# Sequence changes in a minibinder against a WLM domain-containing protein

The target is a WLM domain-containing protein from Thermoplasmatales.

Target sequence: MDSEITIMGKKLTVIKSERKRPKQSGNILYIPVSFDEHALKEYLRMRLRRIIKSEFSKLSSSGKFFLVGEINFEIVRNFRDKSIISMLKGSTILVREDTIKLSRVDIREILIHELAHIFSSHHDEKFLMAMRYIGGKQRRLPIQL

Starting binder: MKILIMIIYDDDDKLWIQFKSPDGRRLSREIEMDKKEVEEVIKEAKKIRDKDEDDTEILYKLSNLIRR

All structures and binding effects described here are inferred by computation rather than measured.

## Step 1. Ile7Asp

A first look at Ile7Asp predicts weaker binding than for the starting design, which remains the parent sequence. Neither can be placed reliably on the target, so contacts cannot explain the effect of this new charge in the binder's first strand.

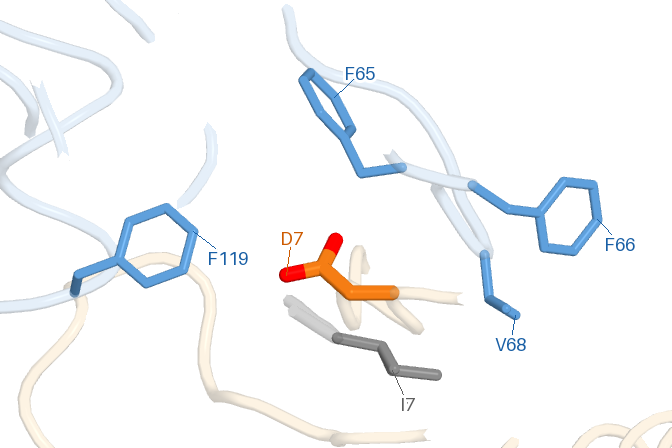
Ile7Asp near target Phe65, Phe66, Val68 and Phe119, with the old side chain gray, the new one orange and target residues blue. Each close-up shows one of several predicted models, with close polar atoms joined by dashes; only those that persist from model to model count as bonds in the text.

## Step 2. Leu4Lys + Glu30Arg

In the Leu4Lys + Glu30Arg variant, the predicted interaction is weakened, and the pair is dropped. It adds positive charge to the binder's first and third strands, but there is still no dependable binding arrangement to interpret.

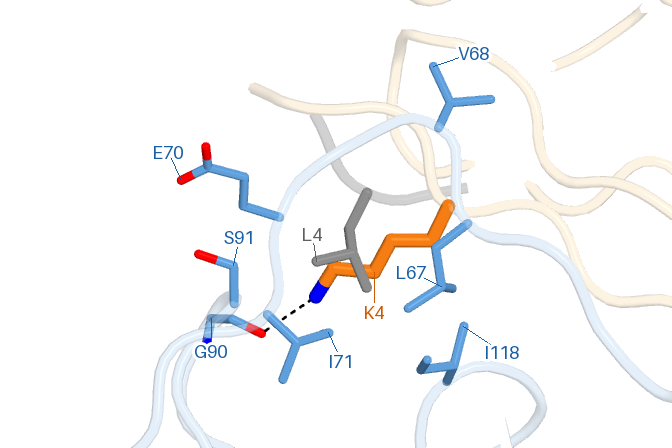
Leu4Lys near target Glu70, Ile71, Ser91 and Ile118.

## Step 3. Trp16His + Arg26Gln

For Trp16His + Arg26Gln, predicted binding is greatly improved, and this becomes the parent sequence. A defined complex appears: His16, in the binder's second strand, rests against target Phe119 and Met129, while Gln26, in the third, grazes target Ile118. The smaller ring may fit where tryptophan could not, but neither change is tested alone.

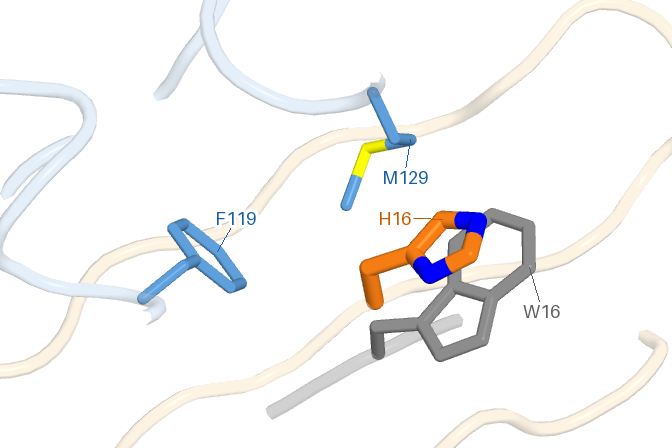
Trp16His with target Phe119 and Met129.

## Step 4. Ile5Val + Ile42Leu + Ile58Val

Ile5Val + Ile42Leu + Ile58Val appears to help predicted binding, and all three carry forward. Binder Val5 keeps the backbone hydrogen bond and packing with target Val68, and position 58 in the second helix still makes no lasting contact.

In the binder's first helix, Leu42 retains target Phe66 and exchanges Ile143 for Leu141 and Pro142. Binder Ala45 and Arg49 also reach target Phe66, and binder Glu39 reaches target Pro142. The combination may seat this helix better on the nonpolar surface.

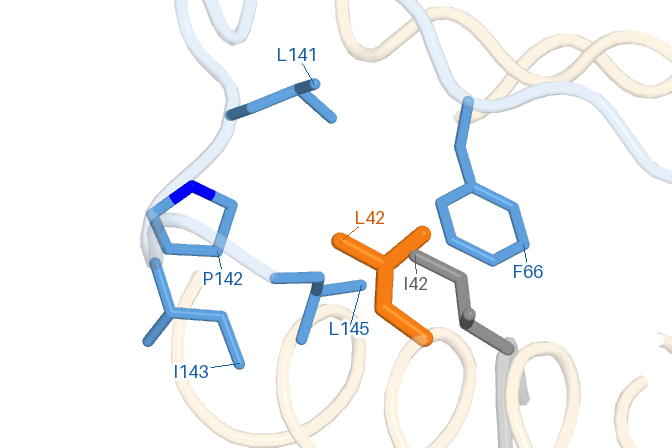
Ile42Leu with target Phe66, Leu141, Pro142 and Ile143.

## Step 5. Pro22Gln + Ser28Tyr

With Pro22Gln + Ser28Tyr, the modelled interaction is much weaker, and the parent sequence stands. Previously, loop residue Pro22 brushed target Gly90 and third-strand Ser28 hydrogen-bonded to target Lys126; now the binder has no reliable placement. Either a looser loop or tyrosine's bulk could be responsible.

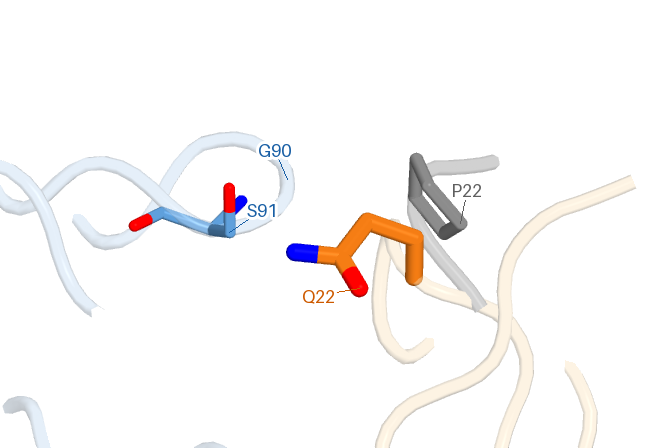
Pro22Gln overlaid on the earlier design's pose, beside target Gly90 and Ser91.

## Step 6. Asp10Phe + Lys20Arg

The prediction for Asp10Phe + Lys20Arg is far weaker binding than for the parent sequence, which is kept. There, binder Asp10 lies against target Tyr133, and binder Lys20 against target Leu88 and Ile118. Both strand positions grow bulkier, but the variant's placement is too uncertain to reveal a cause.

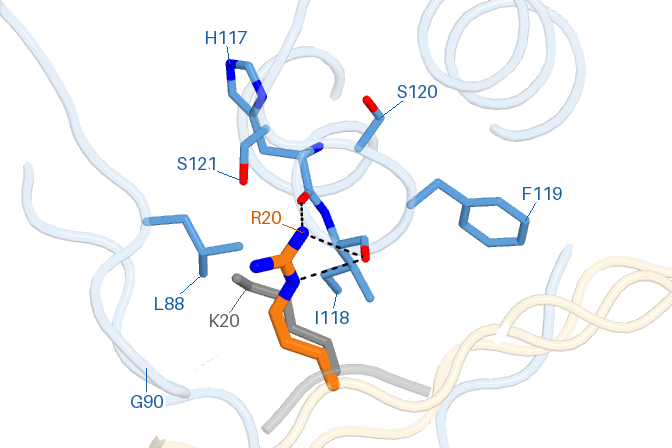
Lys20Arg near target Leu88, His117 and Ile118.

## Step 7. Leu42Asn

Leu42Asn is predicted to hurt binding severely and is discarded. Binder Leu42 sat among target Phe66, Leu141 and Pro142, and without it no defined complex forms. A short polar amide is probably a poor partner for these hydrophobic side chains.

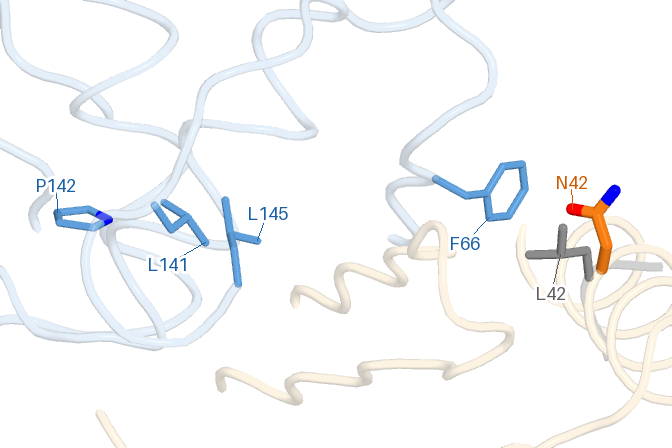
Leu42Asn with target Phe66, Leu141 and Pro142.

## Step 8. Asp10Glu + Leu42Ile

In the Asp10Glu + Leu42Ile variant, the computed interaction is greatly weakened, and neither change is kept. The binder loses its defined position, including the packing of Asp10 on target Tyr133 and of Leu42 around target Phe66. Isoleucine allowed a defined complex in step 3, so the longer acid or the combination may be the problem.

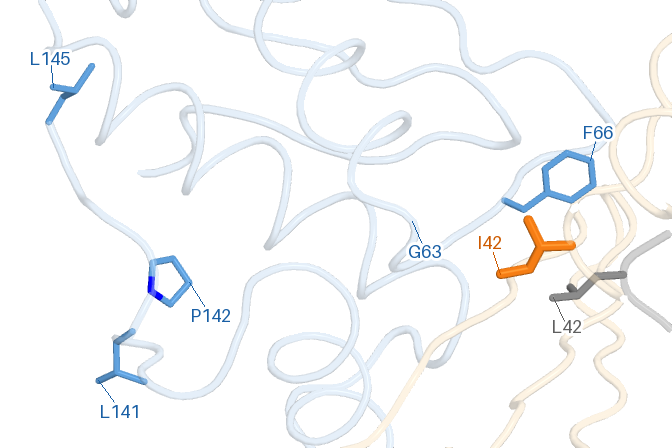
Leu42Ile with target Phe66, Leu141 and Pro142.

## Step 9. Asp13Gln + Glu30Met + Val38Ala

For Asp13Gln + Glu30Met + Val38Ala, expected binding falls below that of the parent sequence, which stays. Binder position 13 has no stable contact either way, and position 30 loses a marginal one with target Lys126. Ala38 no longer reaches target Pro142, and binder Glu39 and Leu42 also lose packing, suggesting a loosened first helix.

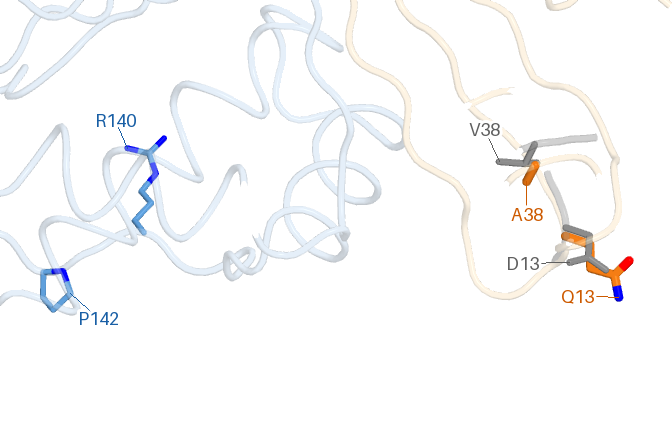
Asp13Gln and Val38Ala with target Arg140 and Pro142.

## Step 10. Leu42Phe + Lys43Met

Leu42Phe + Lys43Met looks very damaging to predicted binding and is rejected. Binder Leu42 met target Phe66, Leu141 and Pro142, and binder Lys43 met target Ile143; the variant cannot be positioned reliably. Phenylalanine may be too large here, although the loss of lysine could also matter.

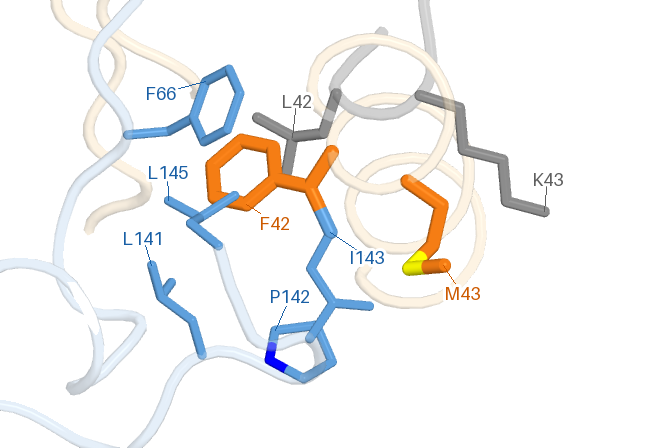
Leu42Phe and Lys43Met with target Phe66, Leu141, Pro142 and Ile143.

## Step 11. Lys20Leu

In the Lys20Leu variant, the predicted interaction is strengthened, giving a new parent sequence. This second-strand position gives up target Leu88 but keeps Ile118, while binder Leu4 gains contact with target Glu70. Leucine plausibly covers target Ile118 without the cost of partly burying a charge.

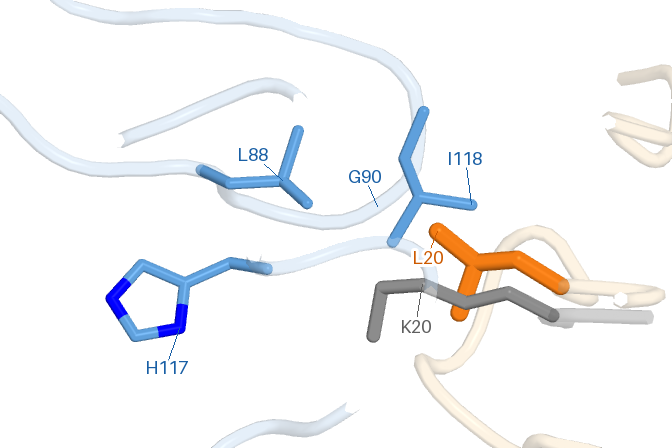
Lys20Leu with target Leu88 and Ile118.

## Step 12. Leu4Asn + Leu20Phe

For Leu4Asn + Leu20Phe, computed binding is much poorer, so the parent sequence is retained. Binder Asn4 keeps target Gly69 and hydrogen-bonds to the Glu70 backbone, but lacks leucine's contacts with target Ile71, Ser91 and Ile118. The binder shifts, with Phe20 meeting target Leu67, Ile71 and Ile118 and Met6 leaving target Leu67. The new contacts apparently cannot replace the original hydrophobic fit.

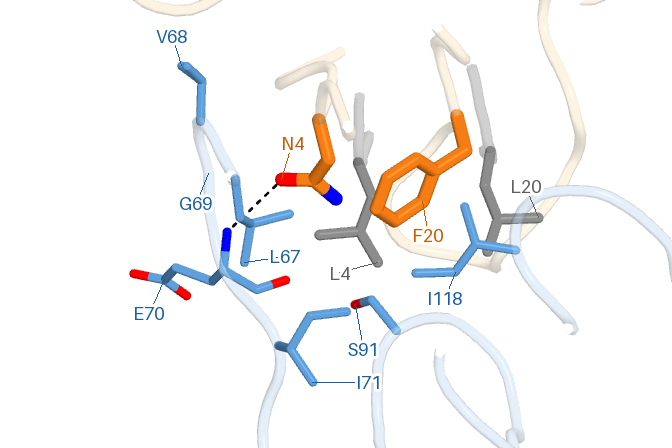
Leu4Asn and Leu20Phe with target Leu67, Glu70, Ile71 and Ile118.

## Step 13. Ala45Gly

Ala45Gly is expected to hurt binding greatly and is not adopted. Alanine's methyl group touched target Phe66, whereas glycine only skims target Val68. Contacts rearrange elsewhere, including new salt bridges from binder Asp11 to target Lys64 and Arg132. Lost packing and a more flexible first helix probably outweigh them.

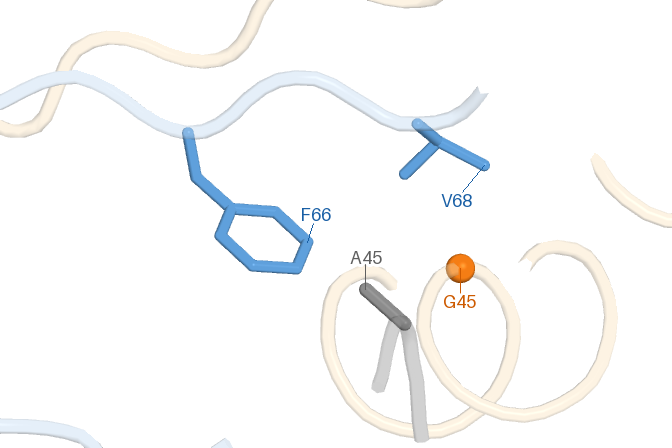
Ala45Gly with target Phe66 and Val68.

## Step 14. Tyr9Trp + Asp11Trp

With Tyr9Trp + Asp11Trp, the modelled interaction is sharply weakened, and the pair is dropped. Binder Tyr9 lay against target Arg139, and loop residue Asp11 hydrogen-bonded to target Tyr133 and the Arg139 backbone. No trustworthy complex remains, perhaps because two large indole rings crowd this end of the first strand.

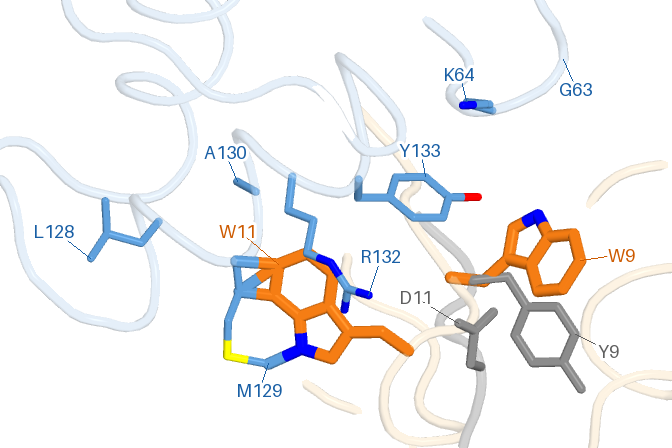
Tyr9Trp and Asp11Trp near target Lys64, Arg132 and Tyr133.

## Step 15. Gln18Asn + Gln26Arg

For Gln18Asn + Gln26Arg, predicted binding improves on the parent sequence, and both changes are kept. Binder Gln18 simply rested on target Ile118 and Phe119; the shorter Asn18 hydrogen-bonds to their backbone. The restored Arg26 replaces glancing contacts with hydrogen bonds to the backbone of target His117 and Ile118, plus packing against Ser120 and Ser121.

Both side chains seem well placed to satisfy this stretch of exposed backbone. Among other adjustments, binder Asp11 gains a salt bridge with target Arg132.

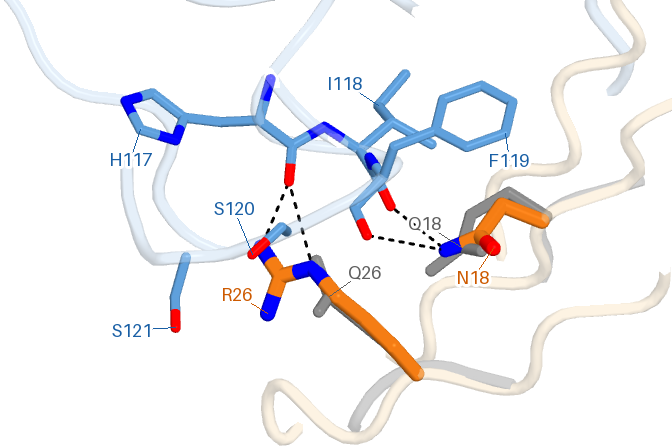
Gln18Asn and Gln26Arg with target His117 through Ser121.

## Step 16. Lys2Phe + Ile7Val + Arg26Glu

Lys2Phe + Ile7Val + Arg26Glu appears to harm predicted binding badly and is discarded. Binder position 2 loses a faint contact with target Ser91. Val7 meets target Phe119 instead of pairing backbones with target Phe66. Glu26 loses arginine's hydrogen bonds, as expected of a carboxylate that cannot donate to backbone carbonyls. The individual costs are unresolved.

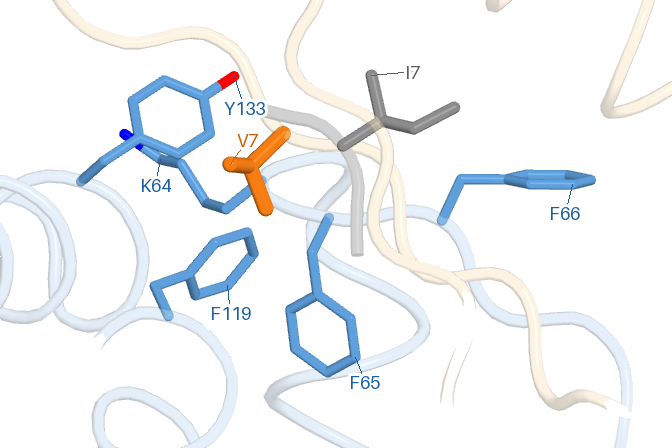
Ile7Val with target Phe65, Phe66 and Phe119.

## Step 17. Tyr9Phe + Arg49Gly

In the Tyr9Phe + Arg49Gly variant, the computed interaction is far weaker, leaving the parent sequence in place. Binder position 9 loses its packing and backbone hydrogen bond with target Arg140. Gly49 gives up arginine's contacts with target Phe66, Val68 and the Leu67 backbone, and may also destabilize the first helix.

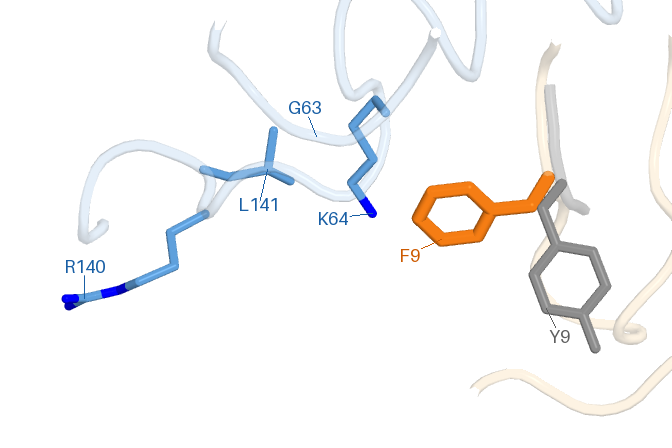
Tyr9Phe with target Lys64 and Arg140.

## Step 18. Ile8Leu + Arg26Gln + Lys46Phe

The prediction for Ile8Leu + Arg26Gln + Lys46Phe is a large loss of binding, and the set is rejected. Yet binder Leu8 adds target Phe65 to its partners, Phe46 adds target Ile143 and Leu145, and Gln26 still bonds to the target backbone. Position 26 does lose target Ser120 and Ser121, and binder Tyr9 its bond to target Arg140, but the contacts do not readily explain so large a drop.

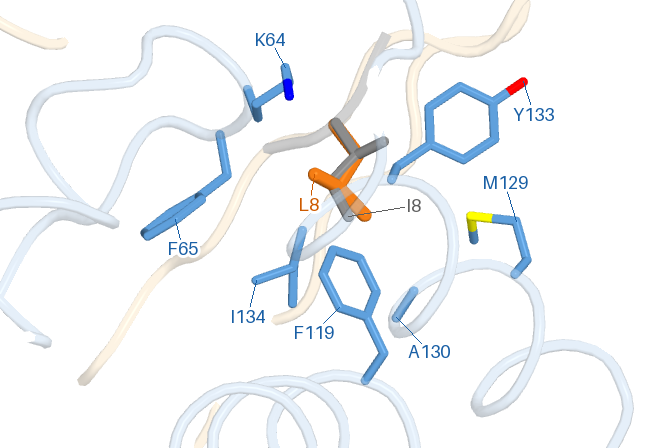
Ile8Leu with target Phe65, Phe119, Met129 and Tyr133.

## Step 19. Ile17His + Arg26Tyr + Leu62Tyr

Ile17His + Arg26Tyr + Leu62Tyr is predicted to hurt binding heavily and is not carried forward. Binder position 17 loses a light touch on target Phe119, Tyr26 bonds to the target backbone at His117 and Ser121 rather than His117 and Ile118, and Tyr62 keeps target Val68. Binder Tyr9 and Asn18 lose hydrogen bonds to target Arg140 and Phe119, respectively, so the damage may be partly indirect.

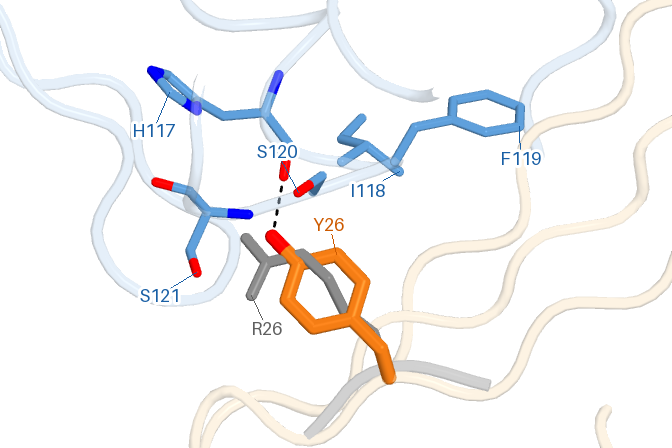
Arg26Tyr with target His117 through Ser121.

## Best design and what the predictions favor

The best design comes from step 15 and is predicted to bind far better than the start. It carries Ile5Val + Trp16His + Gln18Asn + Lys20Leu + Ile42Leu + Ile58Val.

Final binder: MKILVMIIYDDDDKLHINFLSPDGRRLSREIEMDKKEVEEVLKEAKKIRDKDEDDTEVLYKLSNLIRR

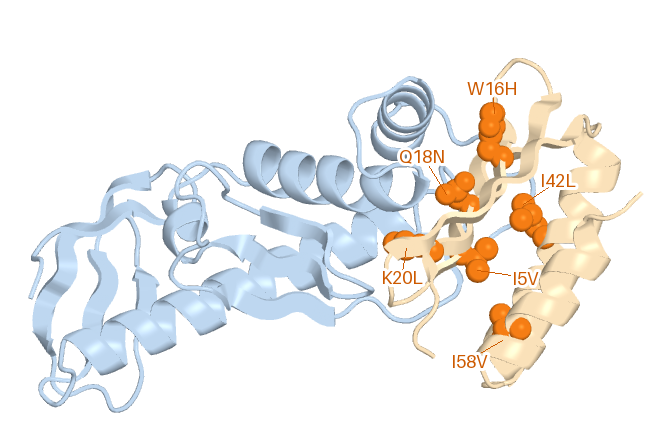
The final complex, with the target pale blue, the binder pale orange and side chains that differ from the start as orange spheres.

The predictions favor a binder strand that pairs its backbone, at positions 5 and 7, with target Val68 and Phe66. Its hydrophobic Leu4, Met6 and Ile8 cover a target surface including Ile71, Ile118, Phe119 and Tyr133, and its acidic Asp11 engages target Arg132 and Arg140. On the neighboring strands, nonpolar Leu20 is preferred to lysine beside target Ile118. A compact His16 and the hydrogen-bond donors Asn18 and Arg26 are also favored, though supported only by combined changes.

In the binder's first helix, the predictions favor Leu42 and Ala45 against target Phe66, backed by Val38 and Arg49. They argue most directly against asparagine at 42 and glycine at 45. With less certainty, they also disfavor polar residues at 4, acids at 7 or 26, and added bulk at 9 to 11. Extra hydrophobic contacts alone do not ensure better predicted binding.